# Mutational analysis of a minibinder against Pseudomonas hibernation-promoting factor

The target was a Pseudomonas ribosome hibernation-promoting factor of the HPF/YfiA family, or possibly one domain of it. The site lay mainly on its β-strands, with a helix alongside.

Target sequence: MQIEVTGRKIELTDSIREKASIAFNKLNDHYSGMKASLIFEKEKFRFRALTEYTCDKGGVYIAEAYHEDLYHAIDLACDKLRNQLSSKRTTH

Starting 63-residue minibinder: MSEREFDRLHREFLRKLREGSLEGALDVYRRLMDAVQSYGPISRSILRRLRAARAEAERAAAQ

In silico complex, binder last:
Amino acid sequence: MQIEVTGRKIELTDSIREKASIAFNKLNDHYSGMKASLIFEKEKFRFRALTEYTCDKGGVYIAEAYHEDLYHAIDLACDKLRNQLSSKRTTH
Amino acid sequence: MSEREFDRLHREFLRKLREGSLEGALDVYRRLMDAVQSYGPISRSILRRLRAARAEAERAAAQ
């Protein structure tokens, strides 16, 4: 699975890249994906994590979350992706 | 999310921008994101249009 991570106004560190990779690979274990991307950004008092997840069966899932801690924001965004993926939506 | 539902909200977003109502435009953008997150997956067409709307919202907020 292809994983892309981009920081806006925040330095992209190896720790952030690893966190995103772990979170996306957990999704990939149950919901086969072709590509996953994280765009993260610092706002005044919180971080924003925007995720895009492209499945093998087509279609793109998008989720965003905010938290005072970036790693939490990433987890929340990925939880939203999992909720969408687990709802068994079919696109033919 | 249907193309029709996206088109409706996107037109409202553009209307708010033309009126100079930045707060209103960003509020409509949040409603777009809420809908997209509720009705995954989305088509590539909607994805491209959403990314464009996000870029416009970011430019407006920076002014």

All structures and binding outcomes were predicted by modelling, not measured. Each variant was made from, and compared with, the current lead, which was initially the starting design.

## 1. V36I

Binder V36, in helix 2, rested against target I62. With isoleucine there, the ranking was essentially unchanged, and the mutation was not kept. The extra methyl group found no new partner, although binder E58 gained a salt bridge to target R48.

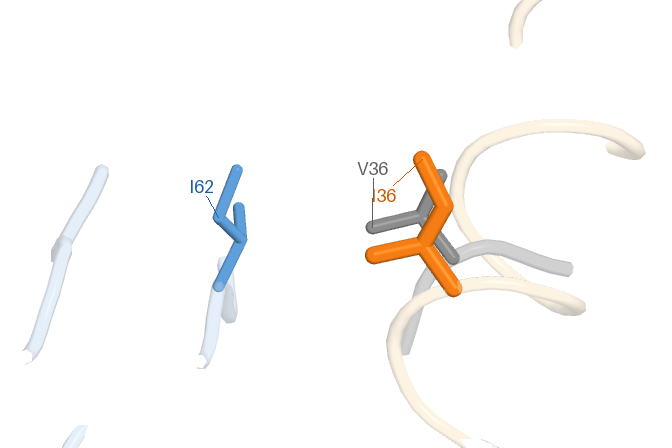
V36I beside target I62, with the old side chain in gray, the new one in orange and the target residue in blue. Only one of the repeated predictions is pictured each time, with dashes for its possible hydrogen bonds; the text counts only contacts that most of the models share.

## 2. M33H, S38K, L47F

In binder helix 2, M33 touched target E64 and S38 had no steady partner, while L47 in helix 3 lay against target V60 and I62. The variant ranked far lower and could not be placed reliably on the target. A polar histidine or bulky phenylalanine may have disturbed the packing, but neither was tested alone.

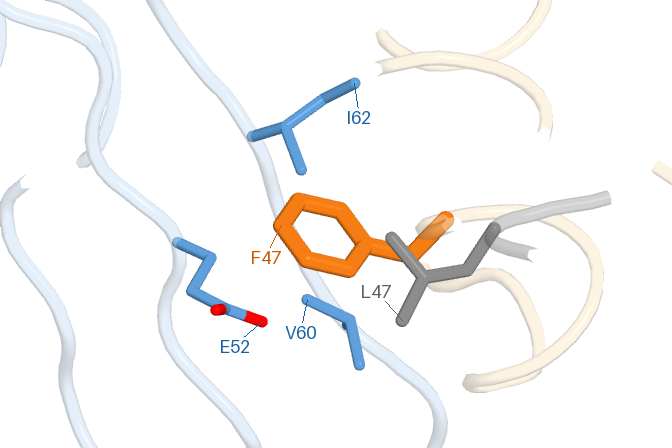
L47F with target E52, V60 and I62.

## 3. Q37L

Binder Q37, in helix 2, contacted target A63 and hydrogen-bonded to the backbone of target E64, while its own backbone bonded to target Q84. The predicted effect of leucine was strongly negative. No dependable binding arrangement emerged, plausibly because a leucine side chain cannot hydrogen-bond to the target strand.

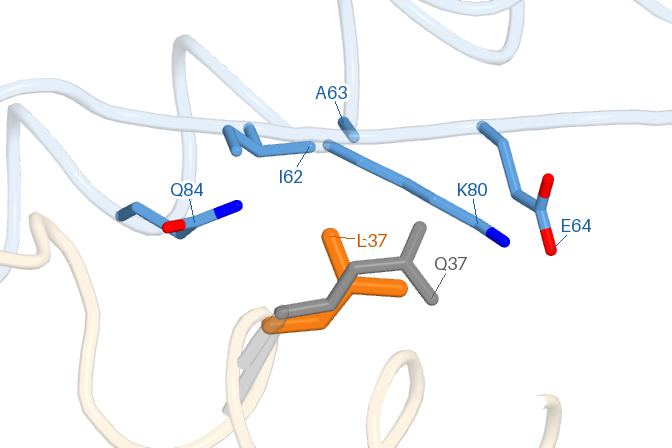
Q37L, superimposed on the current lead's pose, with target A63, E64 and Q84.

## 4. E23S, V28A, A55E

Binder E23 and V28 in helix 2, and A55 in helix 3, had no consistent target contacts. The variant came out far ahead in the prediction and became the current lead. The new residues also lacked steady partners, though binder E58 gained a salt bridge to target R48. That bridge had appeared without benefit in variant 1, so the contacts did not explain the gain.

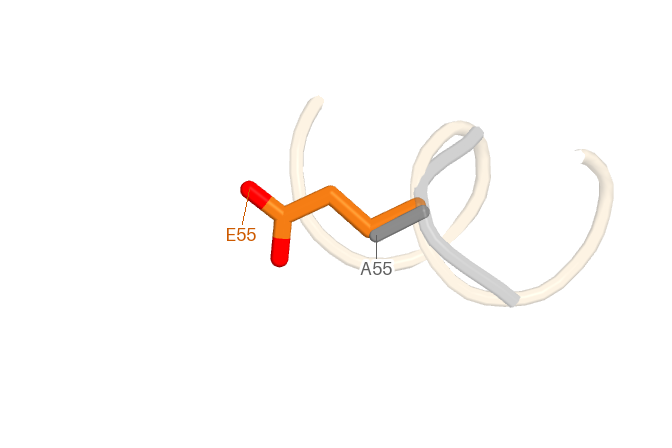
A55E, with no target residue near enough to draw.

## 5. R54W

Binder R54, in helix 3, lay against target L50 and near the like charges of target R8 and R48. Tryptophan made the modelled interaction weaker. Its ring contacted target R8, I39, R48 and L50, and binder E55 gained a salt bridge to target R8. However, binder E58 lost its bridge to target R48, which may have outweighed these additions.

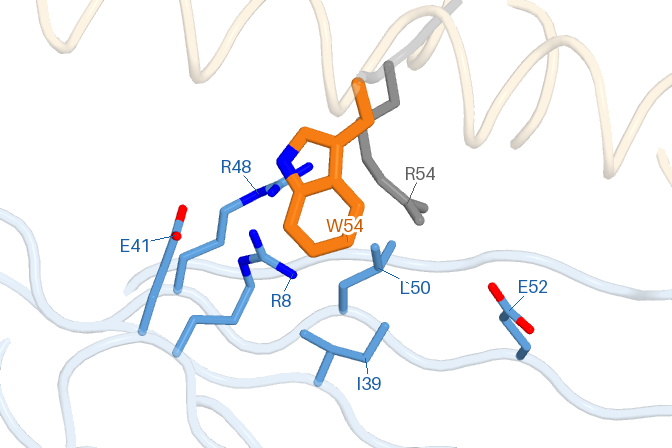
R54W among target R8, I39, R48 and L50.

## 6. Q37L, Y39F, R54I

Binder Q37 bonded to the target E64 backbone, loop residue Y39 had no steady contact, and R54 touched target L50. This combination fell far behind in the prediction, leaving the complex poorly defined. Q37L, already damaging alone, was a likely contributor.

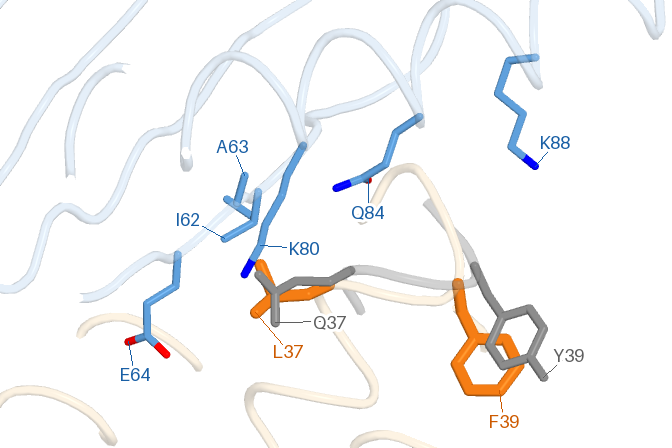
Q37L and Y39F with target A63, E64, Q84 and K88.

## 7. S38M

Binder S38, in helix 2, only grazed target K88. The methionine variant ranked higher and became the current lead. M38 made no lasting target contact, and the backbone of binder Q37 lost its hydrogen bond to target Q84. Methionine favors helices more than serine does and may have steadied helix 2, but the contacts offered no explanation.

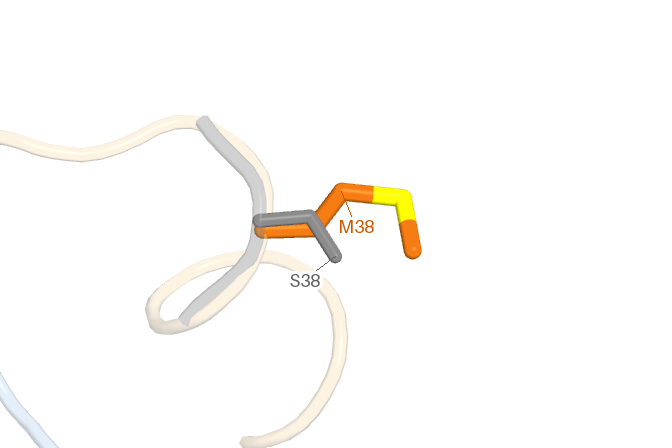
S38M, with no target residue within drawing range.

## 8. Q37M, I42K, L50N

Binder Q37 bonded to the target E64 backbone. Binder loop residue I42 shared a backbone hydrogen bond with target V60 and nestled against V60 and I62, while binder L50, in helix 3, also touched target I62. The predicted effect was sharply negative, with no reliable placement of the binder. Removing a hydrogen-bonding amide while putting polar groups against a hydrophobic patch was the probable cause.

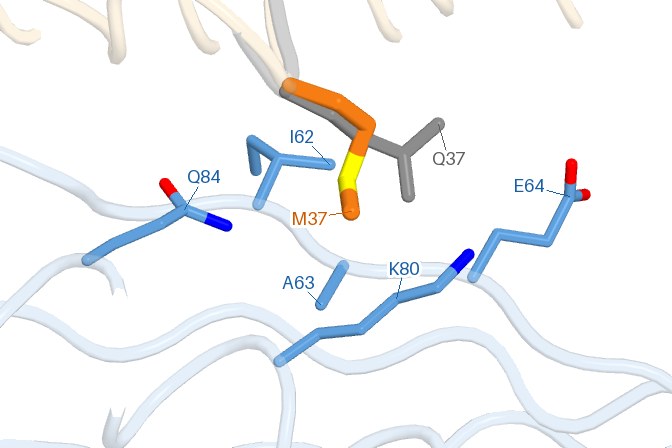
Q37M, overlaid on the current lead's pose, with target I62, A63 and E64.

## 9. E5L, R54W, E58S

Binder E5, in helix 1, had no steady partner. In helix 3, R54 touched target L50 and paired with target E52, but sat near target R8. Binder E58 bridged to target R8 and R48, close to the like charge of target E41. The modelled interaction got stronger, and the variant became the current lead.

Binder W54 spread over target R8, I39, E41, R48 and L50 and hydrogen-bonded to target E64, while S58 bonded to target E41 and R48. Binder Y29 gained hydrogen bonds to target R48 and E64, plus packing against E64, whereas L5 made no steady contact. Since R54W alone had ranked lower, the small, neutral serine may have helped accommodate the ring, although E5L or the inherited S38M could also have mattered.

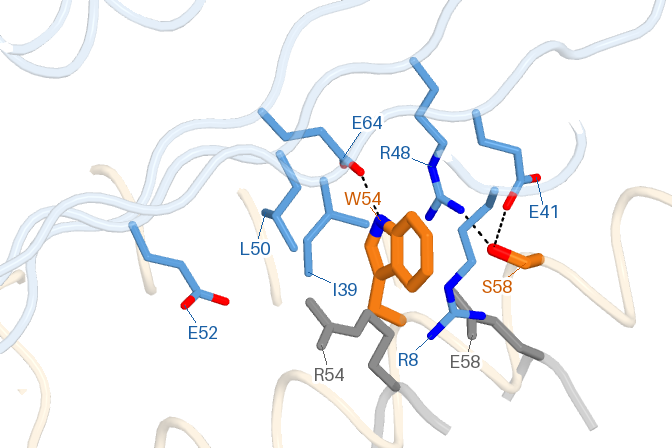
R54W and E58S with target R8, I39, E41, R48, L50 and E64.

## 10. P41E, L50H, R51E

Binder loop residue P41 lay across target G59, V60 and Y61. In helix 3, binder L50 touched target I62, and R51 formed a salt bridge with target E52. The variant ranked much lower, and its binding geometry was uncertain. Lost nonpolar packing and repulsion from target E52 were both plausible reasons.

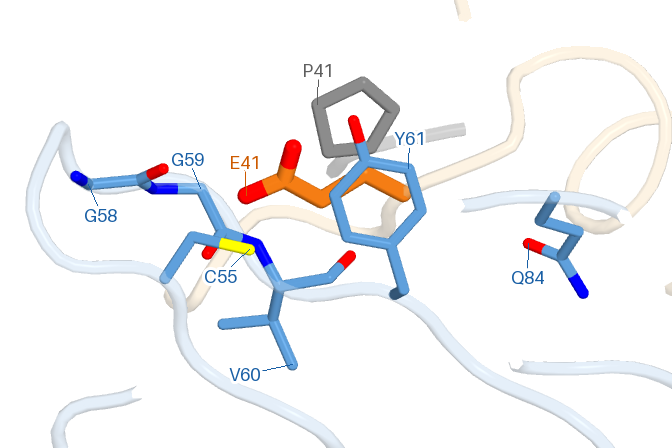
P41E, placed on the current lead's pose, with target G59, V60 and Y61.

## 11. Q37E, R51K, S58E

Binder Q37 contacted target A63 and the E64 backbone, R51 paired with target E52, and S58 bonded to target E41 and R48. The modelled interaction became much weaker.

Binder E37 and K51 preserved the earlier contacts, E37 added a salt bridge to target K80, and E58 traded the serine's hydrogen bonds for a bridge to target R8. However, binder Y29 stopped packing against target E64, as did M33 and I42 against target I62. The added charge pairs apparently could not offset these losses.

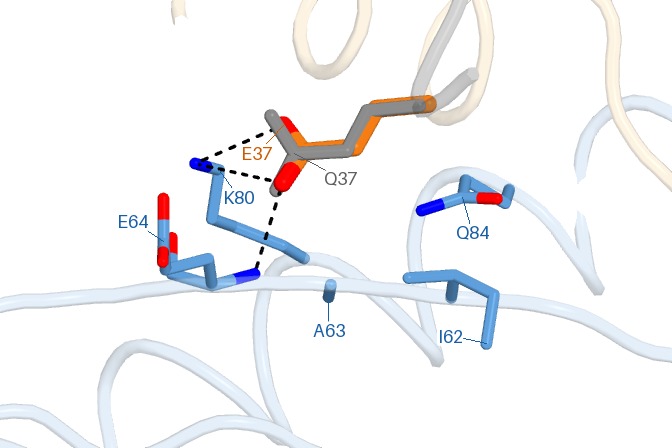
Q37E with target A63, E64 and K80.

## 12. V36L, P41A, L47K

Binder V36 touched target I62, P41 covered target G59 through Y61, and L47 met target E52 and V60. The prediction put this variant far behind, without a trustworthy bound structure. Reshaping two nonpolar contacts and charging a third probably spoiled the fit, though their shares were unresolved.

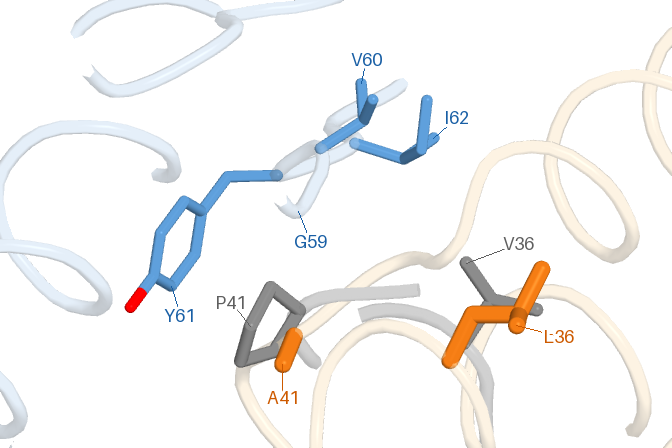
P41A and V36L, superimposed on the current lead's pose, with target G59 through I62.

## 13. R44V, R51K, W54E

In binder helix 3, R44 sat near the like charge of target K35, R51 paired with target E52, and W54 covered the target surface around I39 and R48. The predicted effect was roughly neutral, so the current lead stayed.

Binder V44 had no steady contact, K51 kept the salt bridge, and E54 bridged to target R8 and R48 while touching R48 and L50. These bridges may have balanced the smaller packing surface, the proximity of target E41 and the loss of binder E55's bridge to target R8.

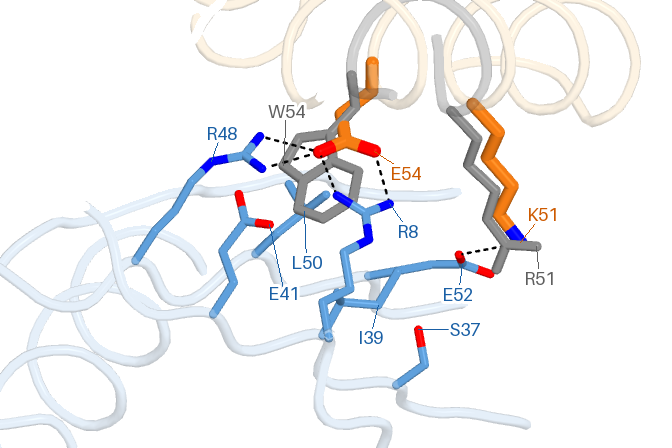
W54E and R51K with target R8, E41, R48, L50 and E52.

## 14. L47R, R51Q, W54Y

Binder L47 touched target E52 and V60, R51 paired with target E52, and W54 combined broad packing with a hydrogen bond to target E64. Together, the mutations had a large negative predicted effect.

Binder R47 took over the bridge to target E52, but left target V60 and sat near target K35. Binder Q51 had no steady partner, and Y54 retained only target R8, R48 and L50. Binder Y29 also lost its hold on target E64, and S58 its bond to target E41, suggesting a cumulative cost.

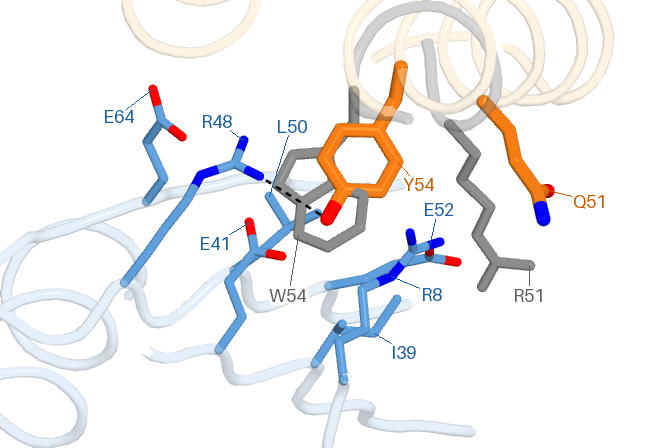
W54Y and R51Q with target R8, R48, L50 and E52.

## 15. R44E

Binder R44 lay near the positive charge of target K35. Reversing the binder's charge left the ranking about level, and the mutation was not retained. E44 merely brushed target T54 and V60, while binder R51 now sat near target K35, perhaps exchanging one repulsion for another.

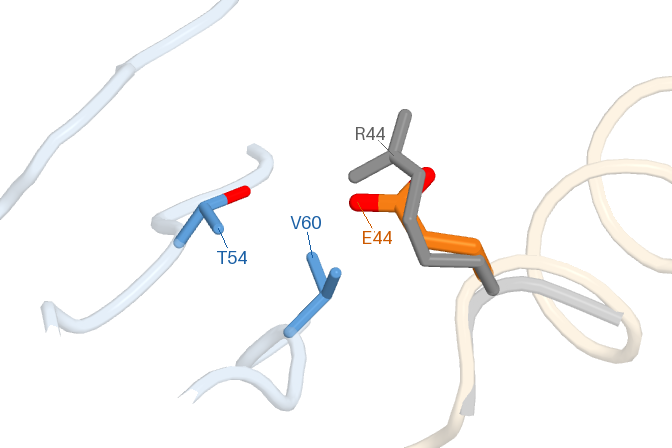
R44E with target T54 and V60.

## 16. Y29W, G40Q, R51N

Binder Y29, in helix 2, bonded to target R48 and E64, loop residue G40 lightly touched target Y61 and K88, and R51 paired with target E52. The variant ranked far lower, with no convincing docked arrangement. Loss of the tyrosine hydroxyl, the glycine's backbone freedom or the salt bridge could each have contributed.

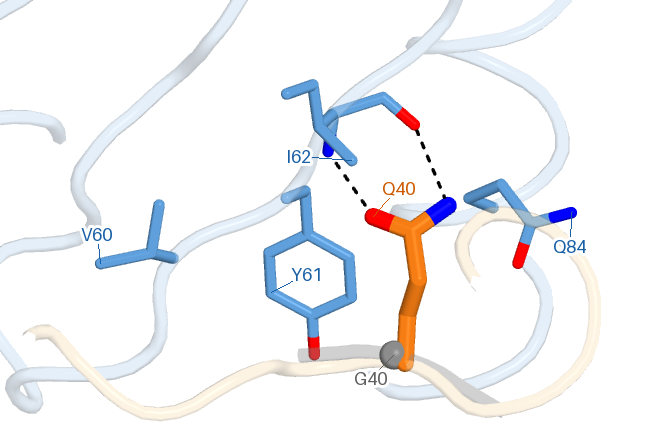
G40Q with target V60, Y61, I62 and Q84.

## 17. S21D

Binder S21 occupied a loop and had no regular target contact. The aspartate variant came out about even in the prediction and was not kept. D21 likewise found no partner, consistent with a position outside the interface.

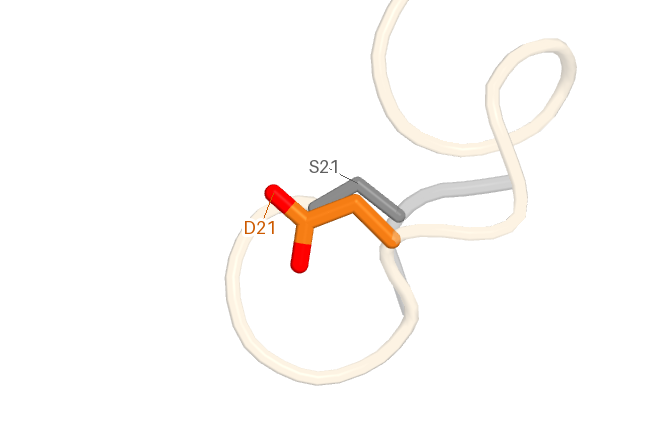
S21D, with no target residue close enough to show.

## Final design and interface preferences

Variant 9 was the best overall and ranked far higher than the start. It carried E5L, E23S, V28A, S38M, R54W, A55E and E58S.

Final sequence: MSERLFDRLHREFLRKLREGSLSGALDAYRRLMDAVQMYGPISRSILRRLRAAWEEASRAAAQ

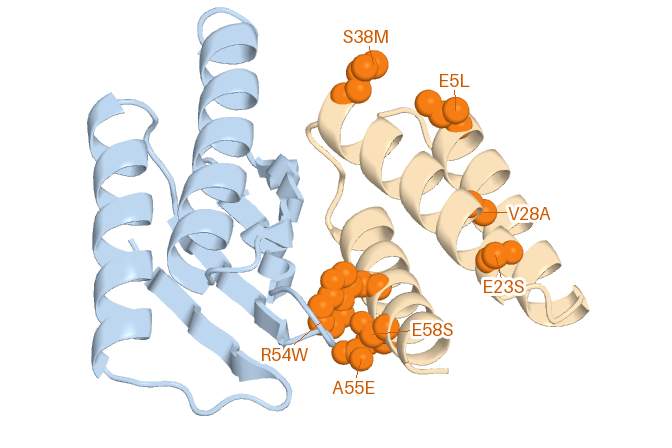
The final complex, with the target in pale blue, the binder in pale orange and side chains that differ from the start as orange spheres.

The predictions favored nonpolar coverage of target G59 through I62 by binder M33, V36, P41, I42, L47 and L50, with isoleucine also tolerated at 36. Hydrogen bonds from the binder's I42 backbone and Q37 side chain to the target backbone flanked this patch.

On the target's charged surface, the predictions favored binder Y29 bonding to target R48 and E64, a positive residue at binder position 51 facing target E52, and binder W54 accompanied by a small, polar S58. Glutamate at 54 ranked similarly in one combination, and some gains came from positions without direct contacts.

The predictions argued against leucine at binder position 37. On evidence from combined mutations only, they also disfavored charged or polar substitutions over the hydrophobic patch, loss of the positive charge at binder position 51, and new salt bridges gained at the expense of packing against target I62.